Side-chain preferences of a minibinder against a bacterial GIY-YIG domain-containing protein

The target is a bacterial GIY-YIG domain-containing protein, possibly a single domain of it, with the sequence: MVFFVYILQSLKDRSFYVGVSHNPEERLEKHNRPHKGYTGRKQPWVLVYTETFPTKTEALKRENFIKAQKSRVFIENLIKGSSAG

The starting design is a 92-residue minibinder with the sequence: SNPDAPVRWILADGVYTMIMRVDGFEFAQDMPAGDIEDFLRDVVRRFPGKTPEQLAQEFIAEIAQDYIDDGVDFSDVDAEALIEAIREILAQ

All structures and binding outcomes are predictions from a modelled interface, not measurements.

The first variant carries F39W in the binder's first helix, and its predicted binding trails far behind that of the starting design, which remains the incumbent. Phe39 rests against target Gly37 and Arg41, whereas the tryptophan variant cannot be placed on the target with confidence. The larger indole ring may not fit the space beside these residues.

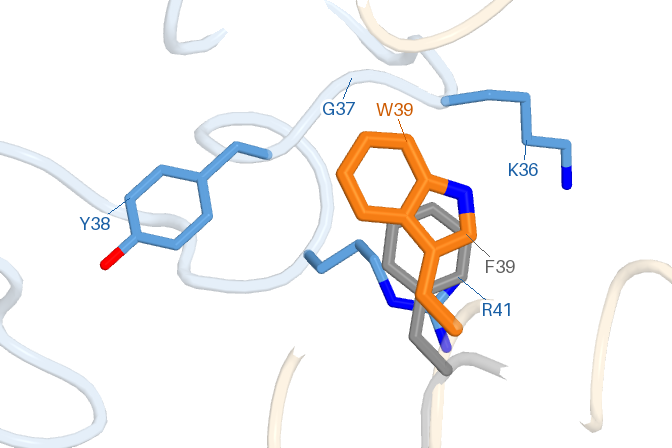
F39W is shown with the old side chain in gray, the new one in orange, and target Lys36, Gly37, Tyr38 and Arg41 in blue. In every panel, a dashed line is a polar contact in that particular model; a bond that most other predictions lack is treated as absent in the text.

Given F27R, in the third strand, the variant is expected to far surpass the incumbent in binding, and it takes over. Phe27 lies against Leu60, Glu63, Asn64 and Lys67 of a target helix. Arginine keeps the Leu60 contact and forms a salt bridge with Glu63, despite the nearby positive charge of Lys67. Binder Gln29 and the backbone of Ala28 also gain hydrogen bonds to target Lys67. A polar side chain probably suits this partly charged surface better than an aromatic ring.

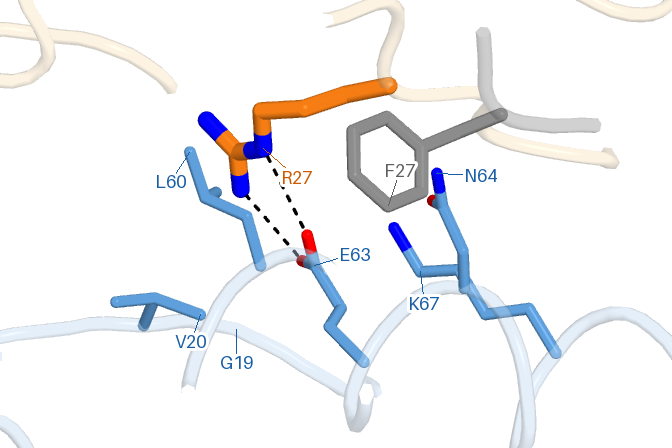
F27R is shown with target Leu60, Glu63, Asn64 and Lys67.

With D42P installed in the first helix, the design is predicted to be a far inferior binder. Asp42 forms a salt bridge with target Arg41, while the proline variant yields no reliable complex. Proline removes both the charge and a backbone hydrogen-bond donor, so it may distort the helix as well as break the ion pair.

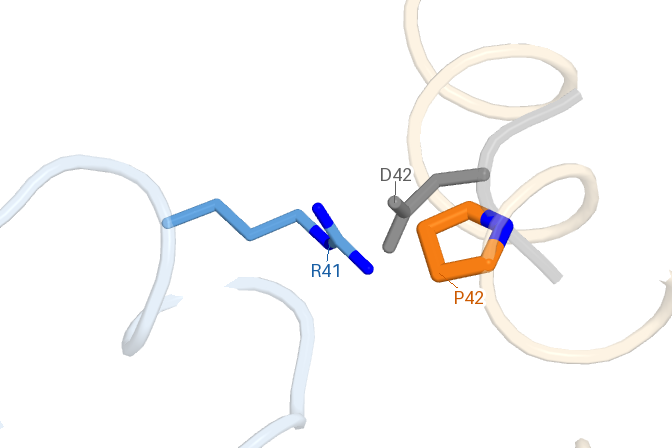
D42P is shown beside target Arg41.

Modelled binding by the I68P variant surpasses that of the incumbent, and the mutation is carried forward. In the loop after the second helix, Ile68 only grazes target Arg27, and proline only grazes target Lys30. Binder Asp66 loses a backbone hydrogen bond to target Arg27. These contacts do not explain the gain, although proline may stiffen the loop in a useful shape.

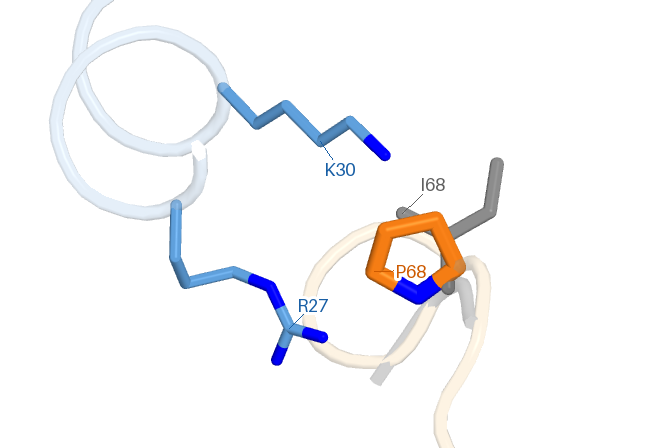
I68P is shown with target Arg27 and Lys30.

Given F25E and R27N, both in the third strand, the variant is expected to roughly equal the incumbent in binding, and neither mutation is kept. Glu25 retains the contacts of Phe25 with target Leu60 and Lys61 but not Asn64. Asn27 gives up the salt bridge to target Glu63 and merely brushes the helix. An acid near target Lys61 might offset that loss, but the two effects cannot be separated.

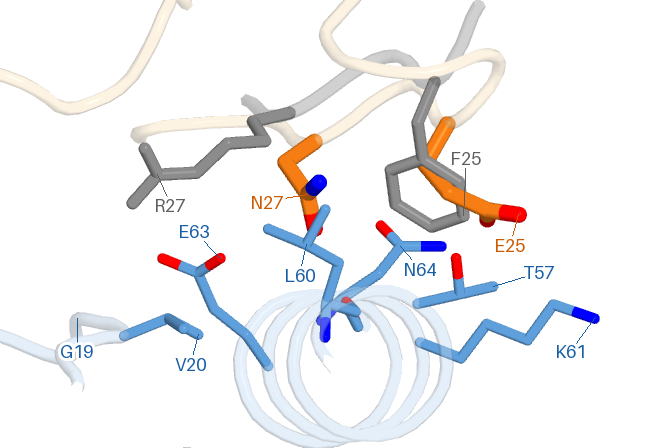
R27N and F25E are shown with target Leu60, Lys61, Glu63 and Asn64.

With A28D installed, the design is predicted to be an about equivalent binder, so the incumbent stands. Alanine and aspartate make the same hydrogen bond from the third strand to target Lys67. That bond uses the binder's backbone, which probably explains why the side chain matters little.

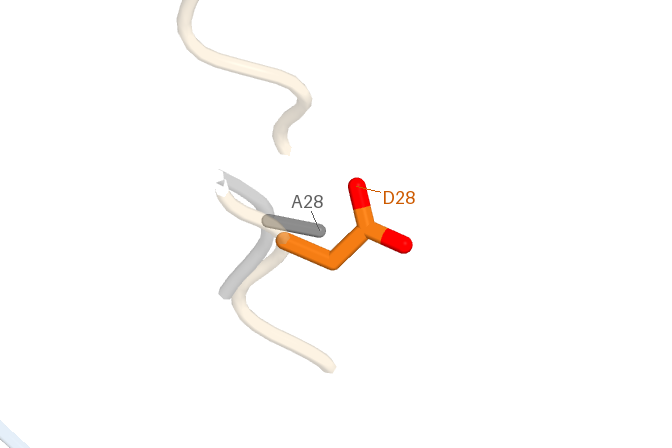
A28D is shown with no target residue close enough to be drawn.

Computed binding by the variant with R46M and D70E trails that of the incumbent. Methionine removes a first-helix positive charge near target Lys36 and Arg41 but finds no stable contact. In the loop, Glu70 keeps the salt bridge of Asp70 to target Arg27 and also packs against it. Binder Asp35 and Ile36 lose their packing with target Tyr38, while binder Phe39 shifts from Gly37 to Tyr38. This rearrangement may outweigh the relief of repulsion, though neither mutation is tested alone.

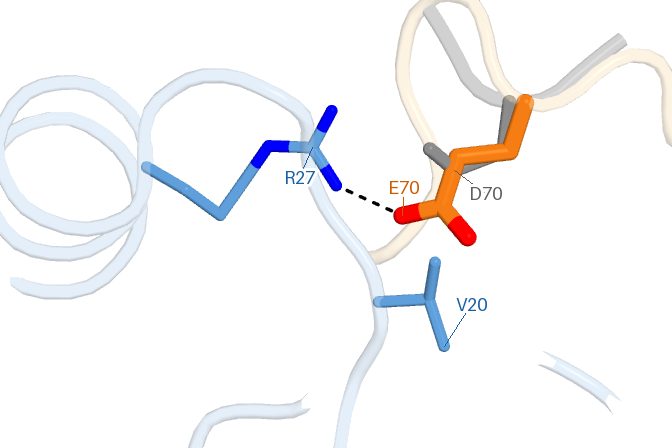
D70E is shown with target Val20 and Arg27.

Given R27M, the variant is expected to fall short of the incumbent in binding. Methionine lies against target Leu60, Glu63 and Asn64 but cannot reproduce arginine's salt bridge to Glu63. Like the original phenylalanine, it may cover this carboxylate without offering it a polar partner.

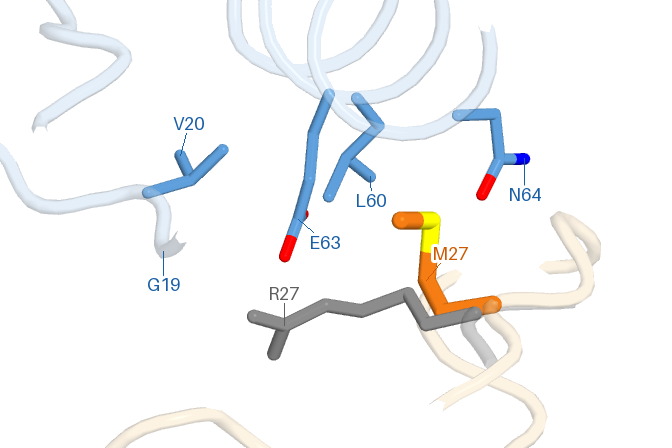
R27M is shown with target Leu60, Glu63 and Asn64.

With Q65K installed in the second helix, the design is predicted to be an inferior binder. Gln65 fits against His35 and Lys36 in a target loop and hydrogen-bonds to the Lys36 backbone, whereas lysine makes only glancing contact with His35. The lost amide interaction is a likely cause, perhaps compounded by adding positive charge near a basic loop.

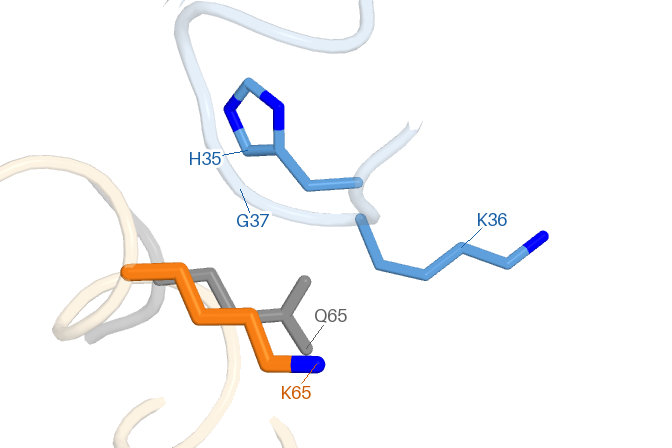
Q65K is shown with target His35, Lys36 and Gly37.

Predicted binding by the variant with D30R and D70E resembles that of the incumbent, which stays. In the third strand, Arg30 replaces a salt bridge to target Lys70 with packing between like charges. Glu70 again preserves the bridge to target Arg27. The Lys70 ion pair thus appears dispensable, unless the added packing compensates for it.

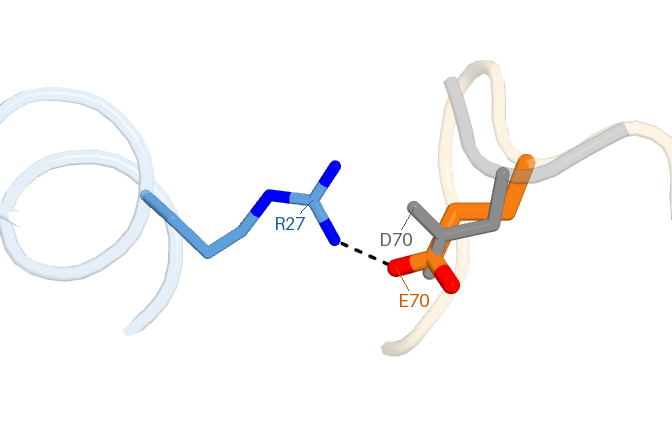
D70E is shown beside target Arg27.

Given A28T and F39H, the variant is expected to surpass the incumbent in binding, and both mutations join F27R and I68P. Thr28 keeps its backbone hydrogen bond to target Lys67. His39 still rests on target Arg41 but exchanges the Gly37 contact for a hydrogen bond to the backbone of target Lys36. Binder Ile63 also replaces Ile36 against target Tyr38. A compact, polar ring plausibly suits this site, although the gain belongs to the pair.

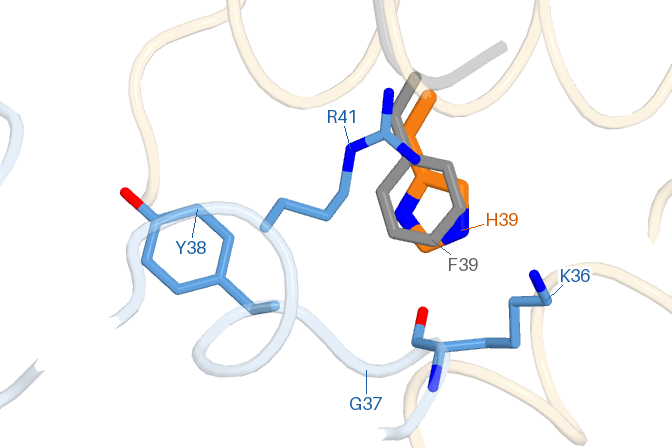
F39H is shown with target Lys36, Gly37, Tyr38 and Arg41.

With F25E and D66L installed, the design is predicted to be a far inferior binder. Glu25 touches target Thr57 and Lys61, giving up Leu60 and Asn64. In the second helix, Asp66 hydrogen-bonds to the backbone of target Tyr38 and Thr39 and to the Thr39 side chain, whereas leucine simply leans on His35 and Tyr38. Since F25E is tolerated alongside R27N, the loss of this network is the likelier cause, though it is not isolated here.

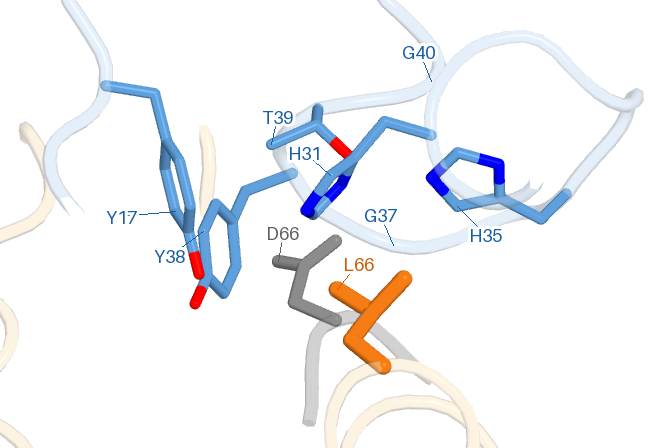
D66L is shown with target His35, Gly37, Tyr38 and Thr39.

Modelled binding by the D38T variant resembles that of the incumbent, and the mutation is not retained. Aspartate and threonine alike scarcely reach target Arg41 from the first helix, which suggests that this peripheral charge contributes little.

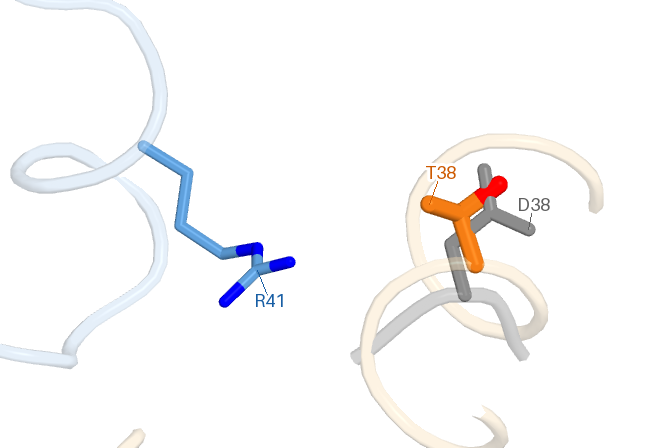
D38T is shown beside target Arg41.

Given Q29W, in the third strand, the variant is expected to bind less well than the incumbent. Gln29 contacts target Tyr17 and hydrogen-bonds to target Lys67. Tryptophan keeps Tyr17 and adds target Tyr38 but loses the hydrogen bond, while binder Ile63 and Asp66 lose packing with target Tyr38 and Thr39, respectively. The bulky ring may gain its contact at its neighbours' expense.

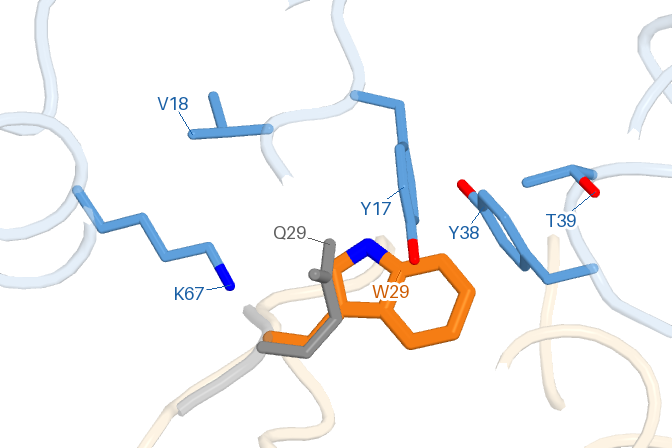
Q29W is shown with target Tyr17, Tyr38, Thr39 and Lys67.

With E26W installed, the design is predicted to be a comparable binder, and the incumbent is unchanged. Either residue hydrogen-bonds to target Asn64 through the backbone of the third strand. As at binder position 28, the side chain seems to play little part.

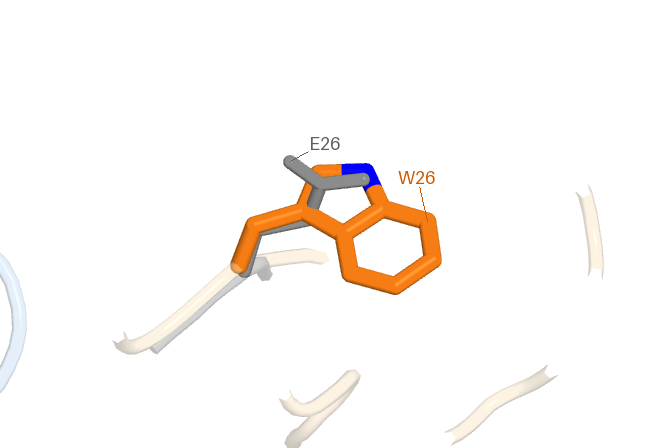
E26W is shown with no target residue near enough to appear.

Computed binding by the variant with R27V and D69P trails that of the incumbent. The short valine only skims the target helix, losing the salt bridge to Glu63, and proline in the binder's loop removes the bridge from Asp69 to target Lys30. Binder Asp70 also parts from target Arg27. The lost ion pairs are a plausible cause, but the cost cannot be assigned to either mutation.

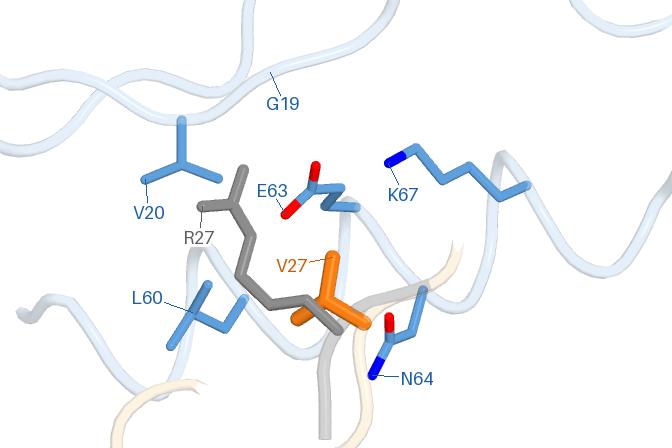
R27V is shown with target Leu60, Glu63, Asn64 and Lys67.

Given F25Y, the variant is expected to roughly match the incumbent in binding, and Phe25 stays. Both rings lie against target Leu60, Lys61 and Asn64, and the added hydroxyl appears neither to help nor to obstruct.

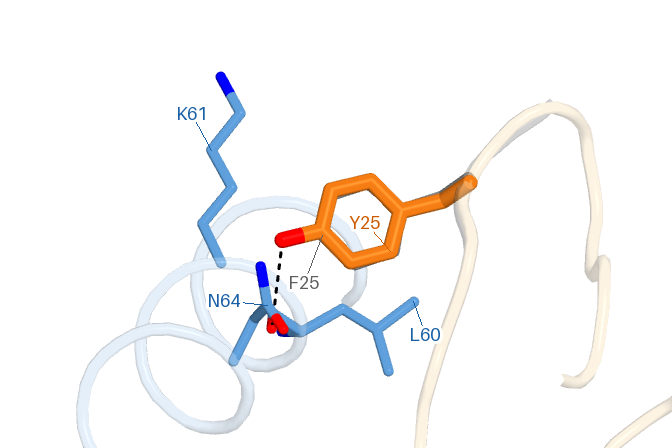
F25Y is shown with target Leu60, Lys61 and Asn64.

With D66E installed, the design is predicted to be a much poorer binder. Glutamate preserves aspartate's charge and its hydrogen bonds to target Tyr38 and Thr39, and adds contact with target His35. However, binder Gln65 loses its packing with target His35 and Lys36, and Pro68 loses the backbone hydrogen bond it makes to target Arg27 in the incumbent. The extra methylene may displace the end of the second helix, so reach seems to matter as well as charge.

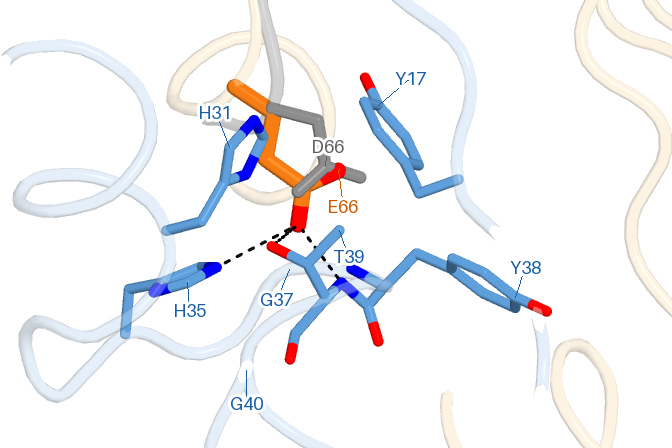
D66E is shown with target His35, Gly37, Tyr38 and Thr39.

Predicted binding by the D70I variant falls far behind that of the incumbent. Isoleucine trades the loop's salt bridge to target Arg27 for contact with target Val20. Binder Pro68 also loses its hydrogen bond to that arginine, and Gln65 its packing with target Lys36. A hydrophobic contact is apparently a poor substitute for an acid that may anchor the whole loop.

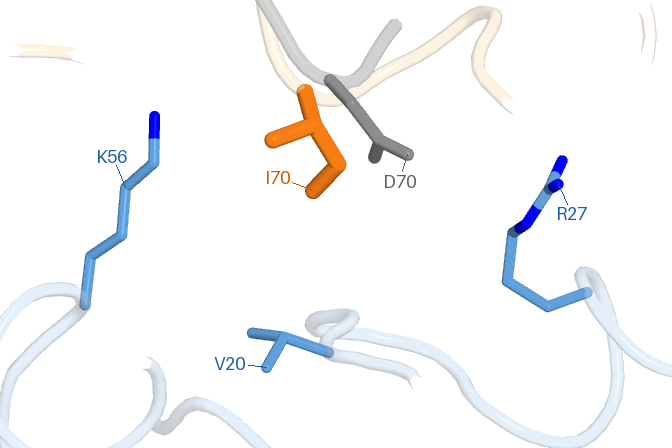
D70I is shown with target Val20, Arg27 and Lys56.

The best design overall carries F27R, A28T, F39H and I68P. Its interface is modelled with confidence, and it is predicted to bind far better than the starting design. Its sequence is: SNPDAPVRWILADGVYTMIMRVDGFERTQDMPAGDIEDHLRDVVRRFPGKTPEQLAQEFIAEIAQDYPDDGVDFSDVDAEALIEAIREILAQ

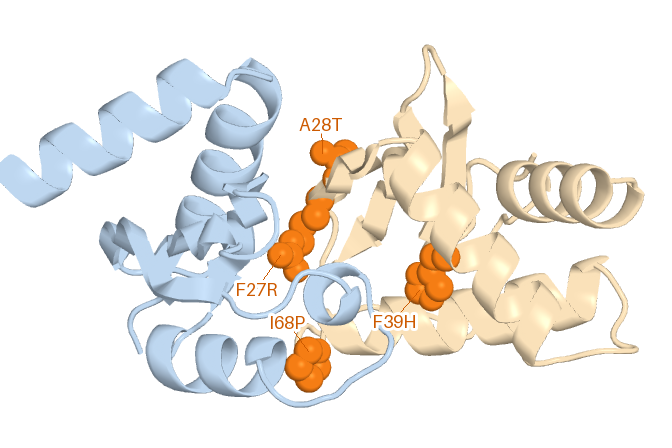
The whole complex is shown with the target in pale blue, the binder in pale orange, and the side chains that differ from the start as orange spheres.

The predictions favor a binder that meets the target segment from His35 to Arg41 with closely fitted polar groups. Binder position 66 calls for aspartate, bonded to target Tyr38 and Thr39, since even glutamate is very costly. Glutamine is preferred to lysine at 65, and Asp42 pairs with target Arg41. Position 39 suits a ring of modest size, with histidine favored when accompanied by Thr28. In the binder's loop, the models favor proline at 68 and an acid at 70 facing target Arg27, with less direct support for Asp69 facing target Lys30.

Along the binder's third strand, the predictions favor arginine at 27 opposite target Glu63 and glutamine at 29 opposite target Lys67. Phenylalanine and tyrosine serve about equally at 25 against target Leu60. Binder positions 26 and 28, which engage through the backbone, tolerate the substitutions tried, as does the peripheral position 38. The changes to avoid are tryptophan at 29 or 39, proline at helical position 42, hydrophobic residues at 27, 66 or 70, and a longer acid in place of Asp66.